# An antibody Fv against a BrnT family toxin

The target, a bacterial toxin of the BrnT family: MNLIYNGFEWDKGNTDKSFLKHGVSCEEAEQIFGLDPFIFEDSKHSTLQEKRFIALGETISAKLLFIAFTLRKNLLRIISARPMSQKERTWHENQRKKESF

The starting antibody Fv: VH: QVQLQQSGAELARPGASVKLSCKASGYTSTYDDSNWVKQRTGQGLEWIGEIMTLFDVTYYNEKFKGKATLTADKSSSTAYMQLSSLTSEDSAVYFCTRPLDSDTGDDIYFAYWGQGTLVTVSA VL: QAVVTQESALTTSPGETVTLTCRSSTGAITTSDQVNWVQEKPDHLFTGLIGGTSNRLPGVPARFSGSLIGDKAALTITGAQTEDEAIYFCALVEVEYSVFGGGTKLTVL

Predicted structure:
């Protein structure tokens, strides 16, 4: 999936949420979008007005993140960011191996 | 609030196939993943497999490869299991079960269970 | 593939503390493993109790707790009640498979 955006949207509603809940900073969460993440549409939580997505990706320091996000006026709004689960990490590692061939 | 509604009892002849369904309601997680479990009368639980719809991946217990086929319909939150080439050994109650409905990424499985579907294979 | 072993049966009395164990054939169960506990009551009524080895699921009474004891996972019922008479399964959850133990029938006299 080719993701097109002009920057990130941060406000009081999402700036500290993932850090307080999961220890993931805004800077860490932004990093994965520049490092070739895997992107999925979350059709279950998408509406006609606002589509939701999931990103699985790696930070510069090799931290593996699961990020729920949406696009608003071509800005990427992170809804939540957390470390990957064990199954997510294994899936991600397997996909990266396939890309290496 | 989460409910897993399974399809009704099946009576089948040896060699036939049956397709069981499991519809989730009240389940809000991005992952629409389902596990299937077999229980023969008076016996323990056997894990059959898991379908992970976000990743488009299906895992099977080796014992059930070729016996069970797991599919899902994302739009209706319904998981399916087809049992093929039925024998008397396939007579059992079959359950679907889902992980905890959470967005925290904890892998907490077998949280919600369907009511079970009785499959009887008669000679 | 792991074989998961549980006590076949245990008997306790109301108000007593009882501990059920769960052992893997592949080695010690550690903090890197994921063990879930499930309760079966009559007429195939399954309820998840514990996930991630120690996390009580919402709505599960506080008398149920999960832990590691030595090389095993454990389910402890502190102050057992007659309604806790049931079969208890542990499950070892791996990435590509899950394995249920044989189940422990708990009798509360």
């Amino acid at each position: 999936m080719n993701l097109i955006y002009n920057g990130f949207e941060w406000d009081k509603g999402n700036t500290d949420k993932s850090f307080l809940k999961h220890g993931v900073s805004c800077e860490e969460a932004e990093q994965i979008f520049g490092l070739d993440p895997f992107i999925f549409e979350d059709s279950k939580h998408s509406t006609l007005q606002e589509k939701r997505f999931i990103a699985l990706g790696e930070t510069i320091s090799a931290k593996l993140l699961f990020i729920a996000f949406t696009l608003r006026k071509n800005l990427l709004r992170i809804i939540s960011a957390r470390p990957m689960s064990q199954k997510e990490r294994t899936w991600h590692e397997n996909q990266r191996k396939k890309e290496s061939f | 609030q989460v409910q897993l509604q399974q399809s009704g009892a099946e009576l089948a002849r040896p060699g036939a196939s049956v397709k069981l369904s499991c519809k989730a309601s009240g389940y809000t997680s991005t992952y629409d993943d389902s596990n299937w479990v077999k229980q023969r009368t008076g016996q323990g639980l056997e894990w059959i497999g898991e379908i992970m719809t976000l990743f488009d991946v299906t895992y099977y217990n080796e014992k059930f490869k070729g016996k069970a086929t797991l599919t899902a319909d994302k739009s209706s939150s319904t998981a399916y299991m087809q049992l093929s080439s039925l024998t008397s050994e396939d007579s059992a109650v079959y359950f679907c079960t889902r992980p905890l409905d959470s967005d925290t990424g904890d892998d907490i499985y077998f949280a919600y269970w369907g009511q079970g579907t009785l499959v009887t294979v008669s000679a | 593939q792991a074989v998961v072993t549980q006590e076949s049966a245990l008997t306790t009395s109301p108000g007593e503390t009882v501990t059920l164990t769960c052992r893997s054939s592949t080695g010690a169960i550690t903090t890197s493993d994921q063990v879930n506990w499930v309760q079966e009551k009559p007429d195939h009524l399954f309820t998840g109790l514990i996930g991630g080895t120690s996390n009580r699921l919402p709505g599960v009474p506080a008398r149920f707790s999960g832990s590691l004891i030595g090389d095993k996972a454990a389910l402890t019922i502190t102050g057992a009640q007659t309604e806790d008479e049931a079969i208890y399964f542990c499950a070892l959850v791996e990435v590509e498979y899950s394995v249920f133990g044989g189940g422990t029938k708990l009798t509360v006299l």

The site spans two kinds of surface. The target's strands present hydrophobic Phe40, Ile54, Leu56 and Phe66, along with Glu41 and Arg82. Its helices supply Lys44 and His45, and also Gln86, Lys87, Glu88, Thr90 and Trp91, while Asp42 and Ser85 lie in loops.

Antibody residues are marked VH or VL and numbered sequentially along each chain; unmarked residues belong to the target. All structures and binding effects here come from computed models of the complex, not from measurements. Each design is built on, and compared with, the best so far, called the reference.

## CDR-H2 and the light chain

VH Leu54, in CDR-H2, rests against Phe40. With VH Leu54 changed to Phe, would the antibody hold the target more firmly? Yes, the prediction is a firmer hold, and this design becomes the reference. The ring keeps Phe40 and also reaches Ile54, while VH Thr30 gains a hydrogen bond to His45. A larger nonpolar side chain probably covers this hydrophobic patch better.

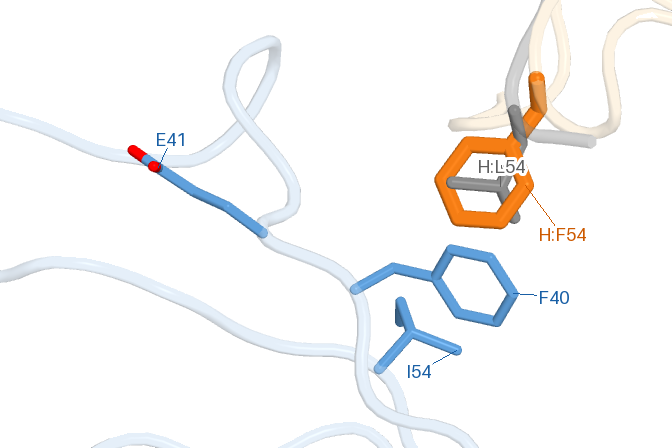
VH Leu54 to Phe beside Phe40, Glu41 and Ile54, with the old side chain gray, the new one orange and target residues blue. Throughout, dashed lines are the polar contacts of just the one model drawn; the description keeps to bonds found in a majority of the models.

VL Val35, in CDR-L1, has no steady contact with the target. Is it true that VL Val35 to Ala leaves binding unaffected? No, predicted binding drops. Alanine makes no steady contact either, but Gln86 now packs against VL Gln34 instead of VL Val95. The valine may help position the neighboring loops.

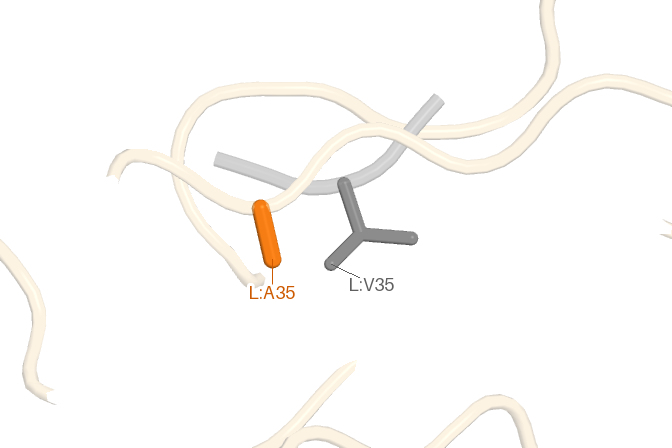
VL Val35 to Ala, with no target residue near enough to draw.

VL Val95, in CDR-L3, lies against Gln86 and Thr90. Is binding lost with VL Val95 to Ser? No, it is essentially preserved in the model, and the reference stays. Serine keeps Thr90 and lets go of Gln86, suggesting that the latter contact contributes little.

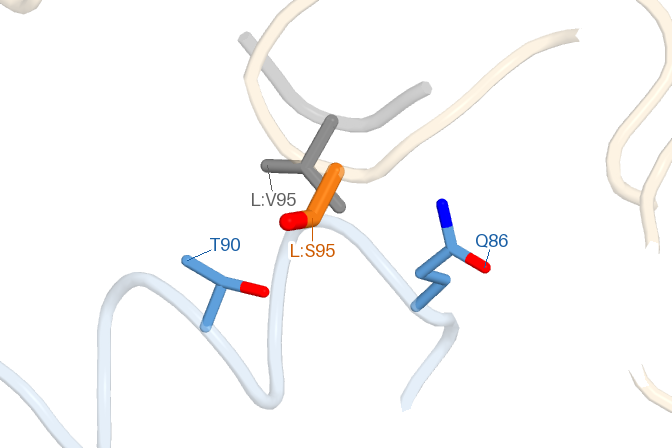
VL Val95 to Ser, with Gln86 and Thr90.

## The heavy-chain loops

VH Tyr109, in CDR-H3, packs against Lys87. What does VH Tyr109 to Arg do to the bound state? It is predicted to stabilize it, so this design is the new reference. Yet the arginine puts a positive charge near Lys87, VH Phe54 loses Ile54, and VH Asp107 loses a hydrogen bond to the Gln86 backbone. These contacts do not explain the gain.

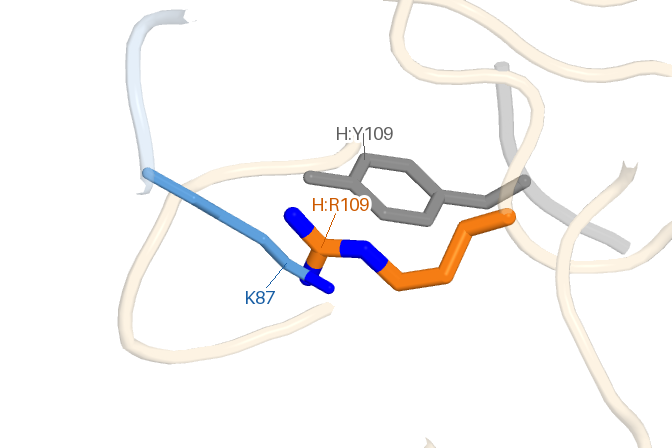
VH Tyr109 to Arg, with Lys87.

VH Asp32, in CDR-H1, forms a salt bridge with Lys44. Does VH Asp32 to Tyr leave binding unchanged? No, computed binding goes down. Tyrosine packs on Lys44 but cannot balance its charge. VH Phe54 regains Ile54, but VH Thr30 loses its hold on Asp42 and His45, so the cost probably spreads through the loop's polar network.

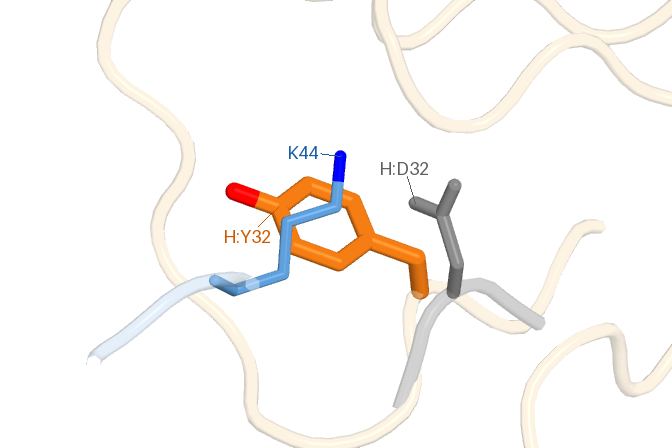
VH Asp32 to Tyr, with Lys44.

VH Phe55 contacts Phe40, Leu56, Glu88 and Trp91, while VH Thr104, in CDR-H3, only grazes His22 and Arg82. Take VH Phe55 to Leu together with VH Thr104 to Ser: gain, loss or wash? A predicted gain, and both substitutions enter the reference. Leucine keeps Phe40 and Trp91 and adds a backbone hydrogen bond with Trp91, serine just brushes Arg82, and VH Phe54 recovers Ile54. The smaller leucine may let CDR-H2 settle better, though neither substitution can be credited alone.

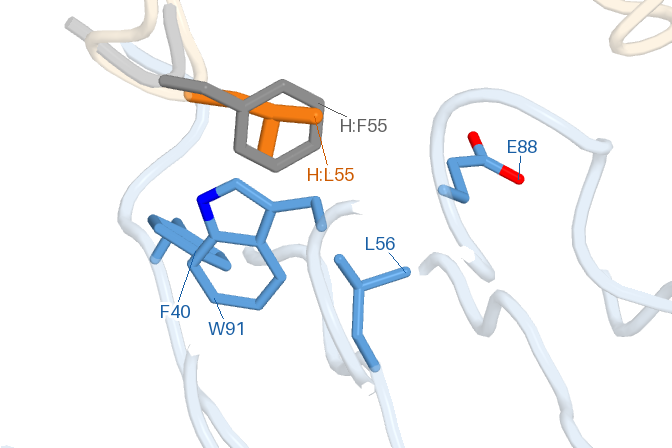
VH Phe55 to Leu, with Phe40, Leu56, Glu88 and Trp91.

Consider again the bridge from VH Asp32 to Lys44. Would VH Asp32 to Thr give a firmer grip? No, the modelled grip is weaker. Threonine makes no steady contact with the target. Since a small and a large neutral replacement both fall short, the negative charge is probably what counts.

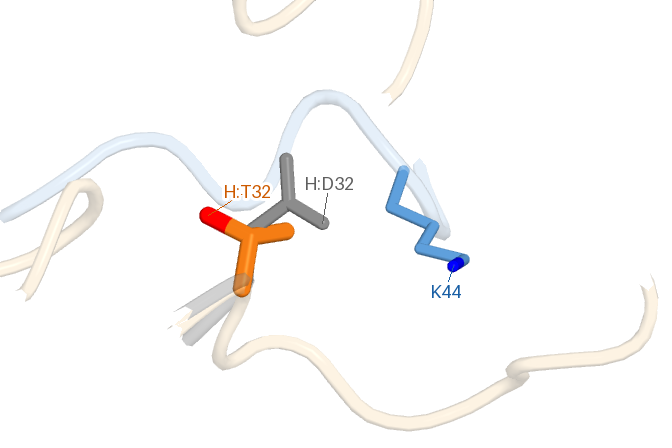
VH Asp32 to Thr, with Lys44.

VH Thr30 hydrogen-bonds to Asp42 and His45, and VH Leu55 sits against Phe40 and Trp91. Can VH Thr30 to Asn and VH Leu55 to Ile be made together without affecting binding? No, predicted binding drops sharply. The model cannot place the antibody with confidence, so there are no new contacts to interpret. Both substitutions preserve general chemistry but alter shape, and either or both could be responsible.

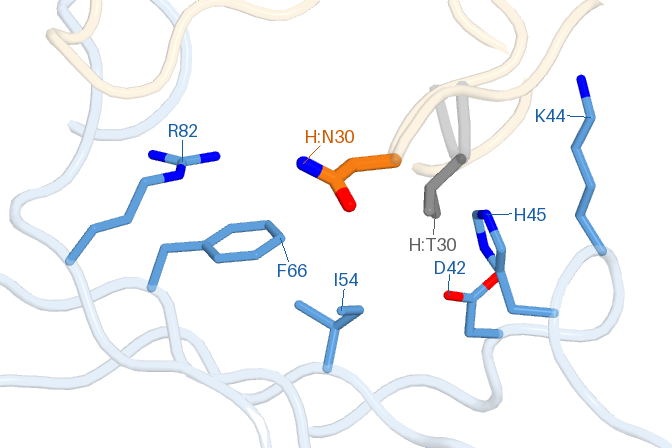
VH Thr30 to Asn, with Asp42, Lys44, His45, Ile54, Phe66 and Arg82.

## Around Lys87 and Trp91

VH Gly105, in CDR-H3, makes only glancing contact with Arg82 and Ser85. Does VH Gly105 to His cost any binding? No, predicted binding holds about level, and the reference keeps glycine. Histidine hydrogen-bonds to Ser85 and packs on Lys87 and Glu88, and VH Asp103 gains a salt bridge to Lys21. However, VH Asp107 loses its packing and salt bridge with Lys87, so gains and losses seem to cancel.

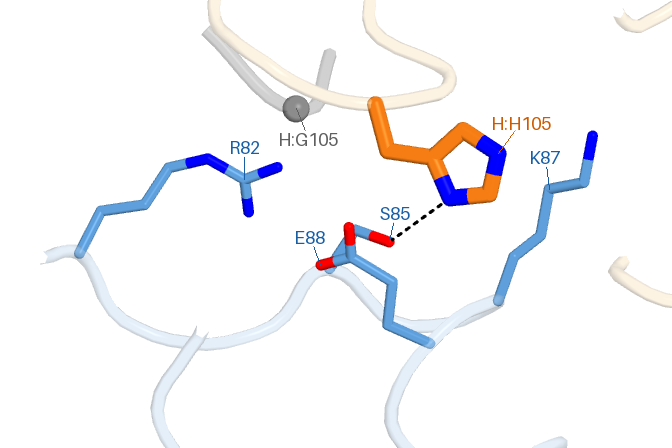
VH Gly105 to His, with Arg82, Ser85, Lys87 and Glu88.

VH Glu50, in CDR-H2, also forms a salt bridge with Lys87. How does VH Glu50 to Met affect the bound state? The model finds it destabilized. Methionine is similar in length but uncharged, and finds no lasting contact, which points to the lost ion pair as the cause.

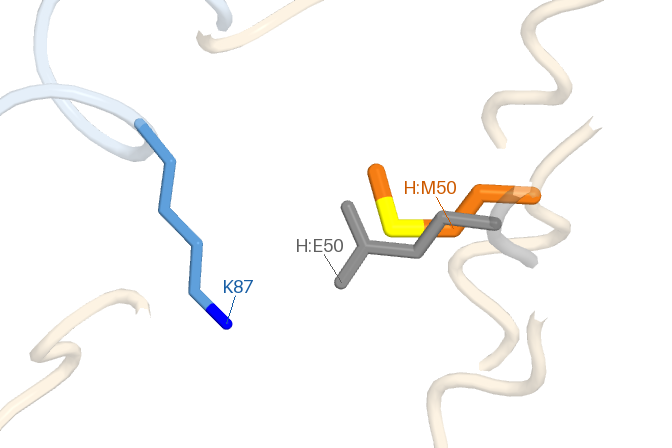
VH Glu50 to Met, with Lys87.

VH Asp33, in CDR-H1, is another salt-bridge partner of Lys87, and VH Leu55 lies on Phe40 and Trp91. Is binding unchanged by VH Asp33 to Tyr with VH Leu55 to Ser? No, it is predicted to fall steeply. No reliable arrangement of the complex emerges. Removing both a charge partner and a hydrophobic contact is plausibly costly, but the two effects cannot be separated.

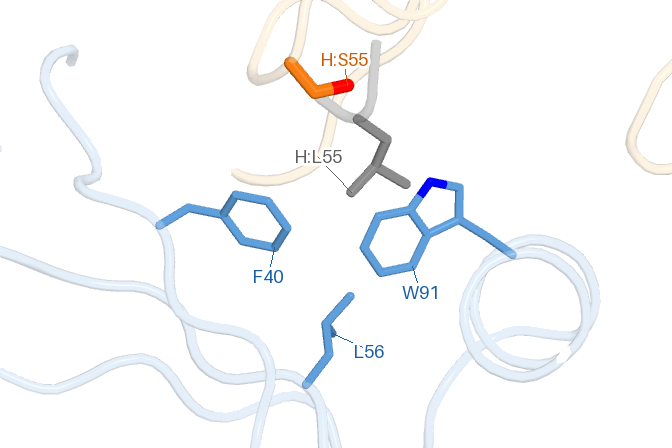
VH Leu55 to Ser, with Phe40, Leu56 and Trp91.

In the current reference, VL Val95 touches Gln86, Lys87 and Thr90. Is VL Val95 to Tyr a gain, a loss or a wash? A loss, by prediction. Tyrosine retains only Thr90, and VH Asp107 stops packing on Lys87. Serine also keeps only Thr90 without a clear penalty, so the ring's bulk is the likelier problem.

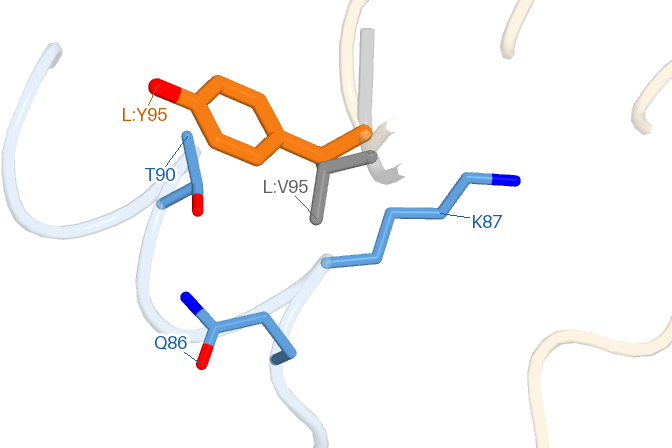
VL Val95 to Tyr, with Gln86, Lys87 and Thr90.

## The strand face and the neighboring helices

VH Phe54 covers Phe40 and Ile54. Would VH Phe54 to Trp tighten the hold? No, the computed hold is looser. Tryptophan keeps both contacts and adds Leu56, Phe66 and Glu88, and VH Tyr31 gains a hydrogen bond to Arg82. But VH Tyr31 no longer packs on Phe66, nor VH Thr30 on Asp42. The larger ring seems to win its contacts at the expense of CDR-H1.

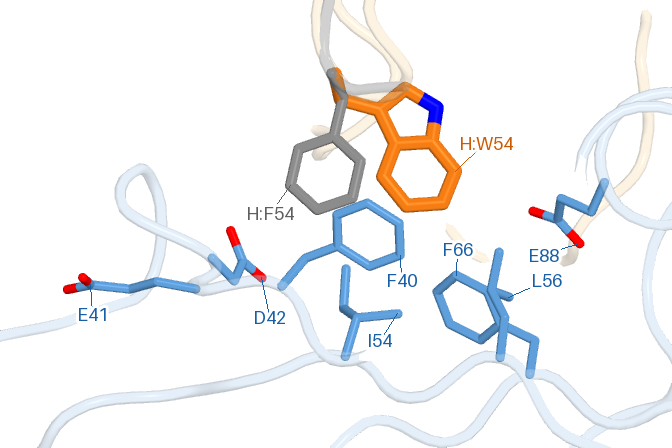
VH Phe54 to Trp, with Phe40, Glu41, Asp42, Ile54, Leu56, Phe66 and Glu88.

VH Val57, in CDR-H2, just skims Trp91, as VH Gly105 does Arg82 and Ser85. Is it true that VH Val57 to Met with VH Gly105 to Asp makes no difference? No, predicted binding is far weaker. Methionine packs on Trp91 and aspartate hydrogen-bonds to the Gln86 backbone, but VH Leu55 loses Phe40 and VH Asp107 loses Lys87. That last loss is tolerated with histidine at VH position 105, which touches Lys87 itself. Here nothing appears to compensate, though either substitution may be at fault.

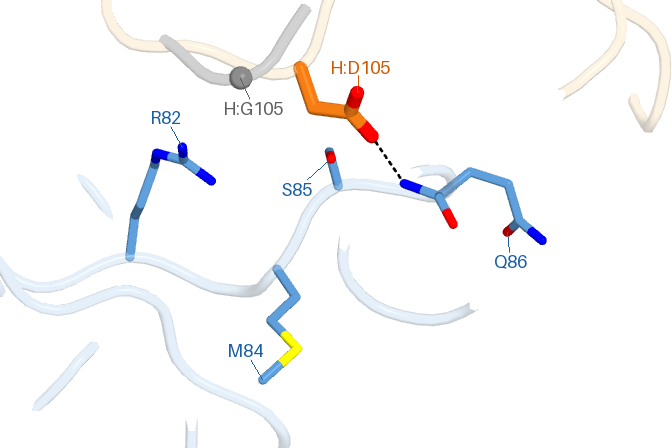
VH Gly105 to Asp, with Arg82, Met84, Ser85 and Gln86.

Return to the salt bridge between VH Glu50 and Lys87. Is binding lost with VH Glu50 to Asp? Yes, modelled binding declines. Aspartate keeps the charge but is one carbon shorter and hardly reaches the lysine. Taken with methionine, this suggests that the position needs both charge and length.

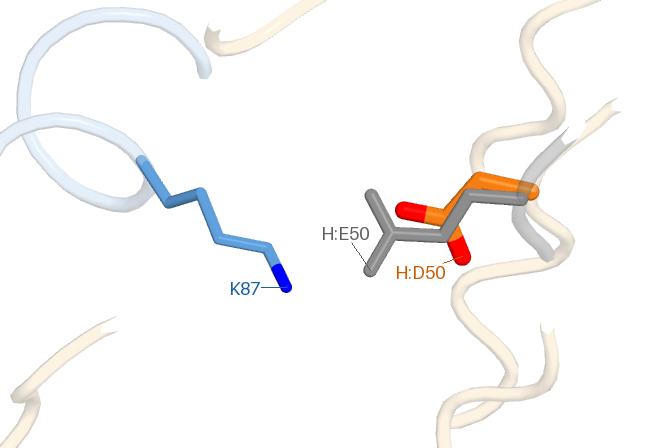
VH Glu50 to Asp, with Lys87.

VH Thr30 bonds to Asp42 and His45, while VH Phe54 rests on Phe40 and Ile54. What do VH Thr30 to Arg and VH Phe54 to Trp together do to the bound state? They are predicted to destabilize it. Arginine bridges to Asp42 and packs on His45, Ile54 and Phe66, while tryptophan contacts Ile54, Phe66 and Glu88 but not Phe40. Hydrogen bonds form from VH Tyr31 to Arg82 and from VH Asp103 to His45. However, VH Thr28 loses its backbone bond with His45, and VH Tyr31 its packing on Phe66 and Glu88. Crowding is a likely reason, but tryptophan is unfavorable alone, so arginine's own effect is unclear.

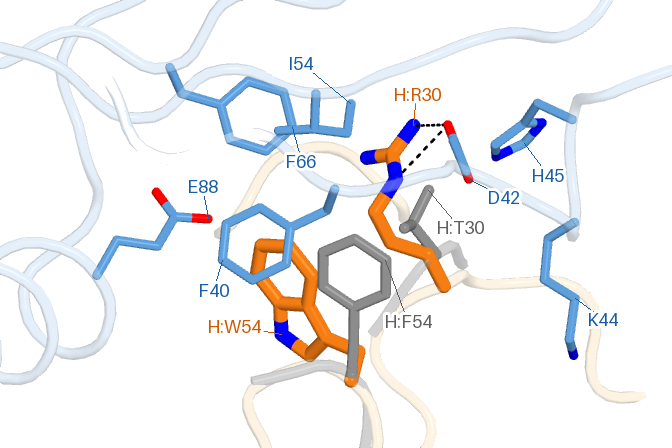
VH Thr30 to Arg and VH Phe54 to Trp, with Phe40, Asp42, Lys44, His45, Ile54, Phe66 and Glu88.

## What the target wants

The best design carries four substitutions: VH Leu54 to Phe, VH Phe55 to Leu, VH Thr104 to Ser and VH Tyr109 to Arg. It is predicted to bind far better than the starting antibody, with a confidently modelled interface.

Its sequence: VH: QVQLQQSGAELARPGASVKLSCKASGYTSTYDDSNWVKQRTGQGLEWIGEIMTFLDVTYYNEKFKGKATLTADKSSSTAYMQLSSLTSEDSAVYFCTRPLDSDSGDDIRFAYWGQGTLVTVSA VL: QAVVTQESALTTSPGETVTLTCRSSTGAITTSDQVNWVQEKPDHLFTGLIGGTSNRLPGVPARFSGSLIGDKAALTITGAQTEDEAIYFCALVEVEYSVFGGGTKLTVL

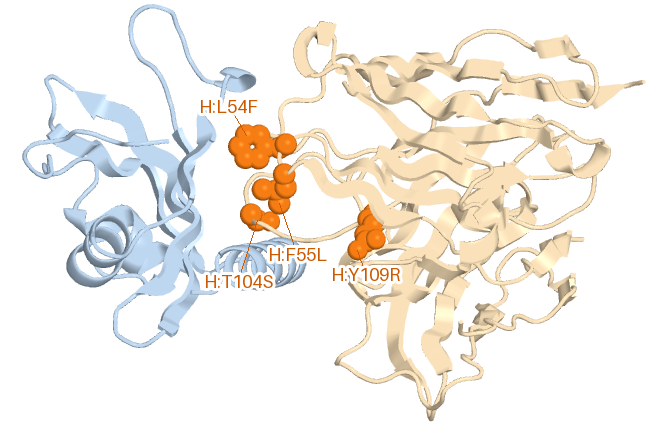
The final complex, with the target pale blue, the antibody pale orange and side chains that differ from the start as orange spheres.

The predictions favor acidic partners that can reach the target's lysines: VH Asp32 for Lys44, and VH Glu50, alongside VH Asp33 and VH Asp107, for Lys87. On the hydrophobic face they favor VH Phe54 over Phe40 and Ile54, with VH Leu55 against Phe40 and Trp91. The best model also holds Lys44 and His45 through the CDR-H1 backbone, with VH Thr30 bonded to Asp42 and His45 and VH Tyr31 on Phe66 and Glu88. VH Arg109 is favored for reasons the contacts leave open, and VL position 95 suits a small side chain.

They argue against neutralizing VH Asp32 or VH Glu50, shortening VH Glu50, trimming VL Val35, or placing tryptophan at VH position 54 or tyrosine at VL position 95. On this surface, added contacts bring no predicted benefit when they displace those that neighboring residues already make.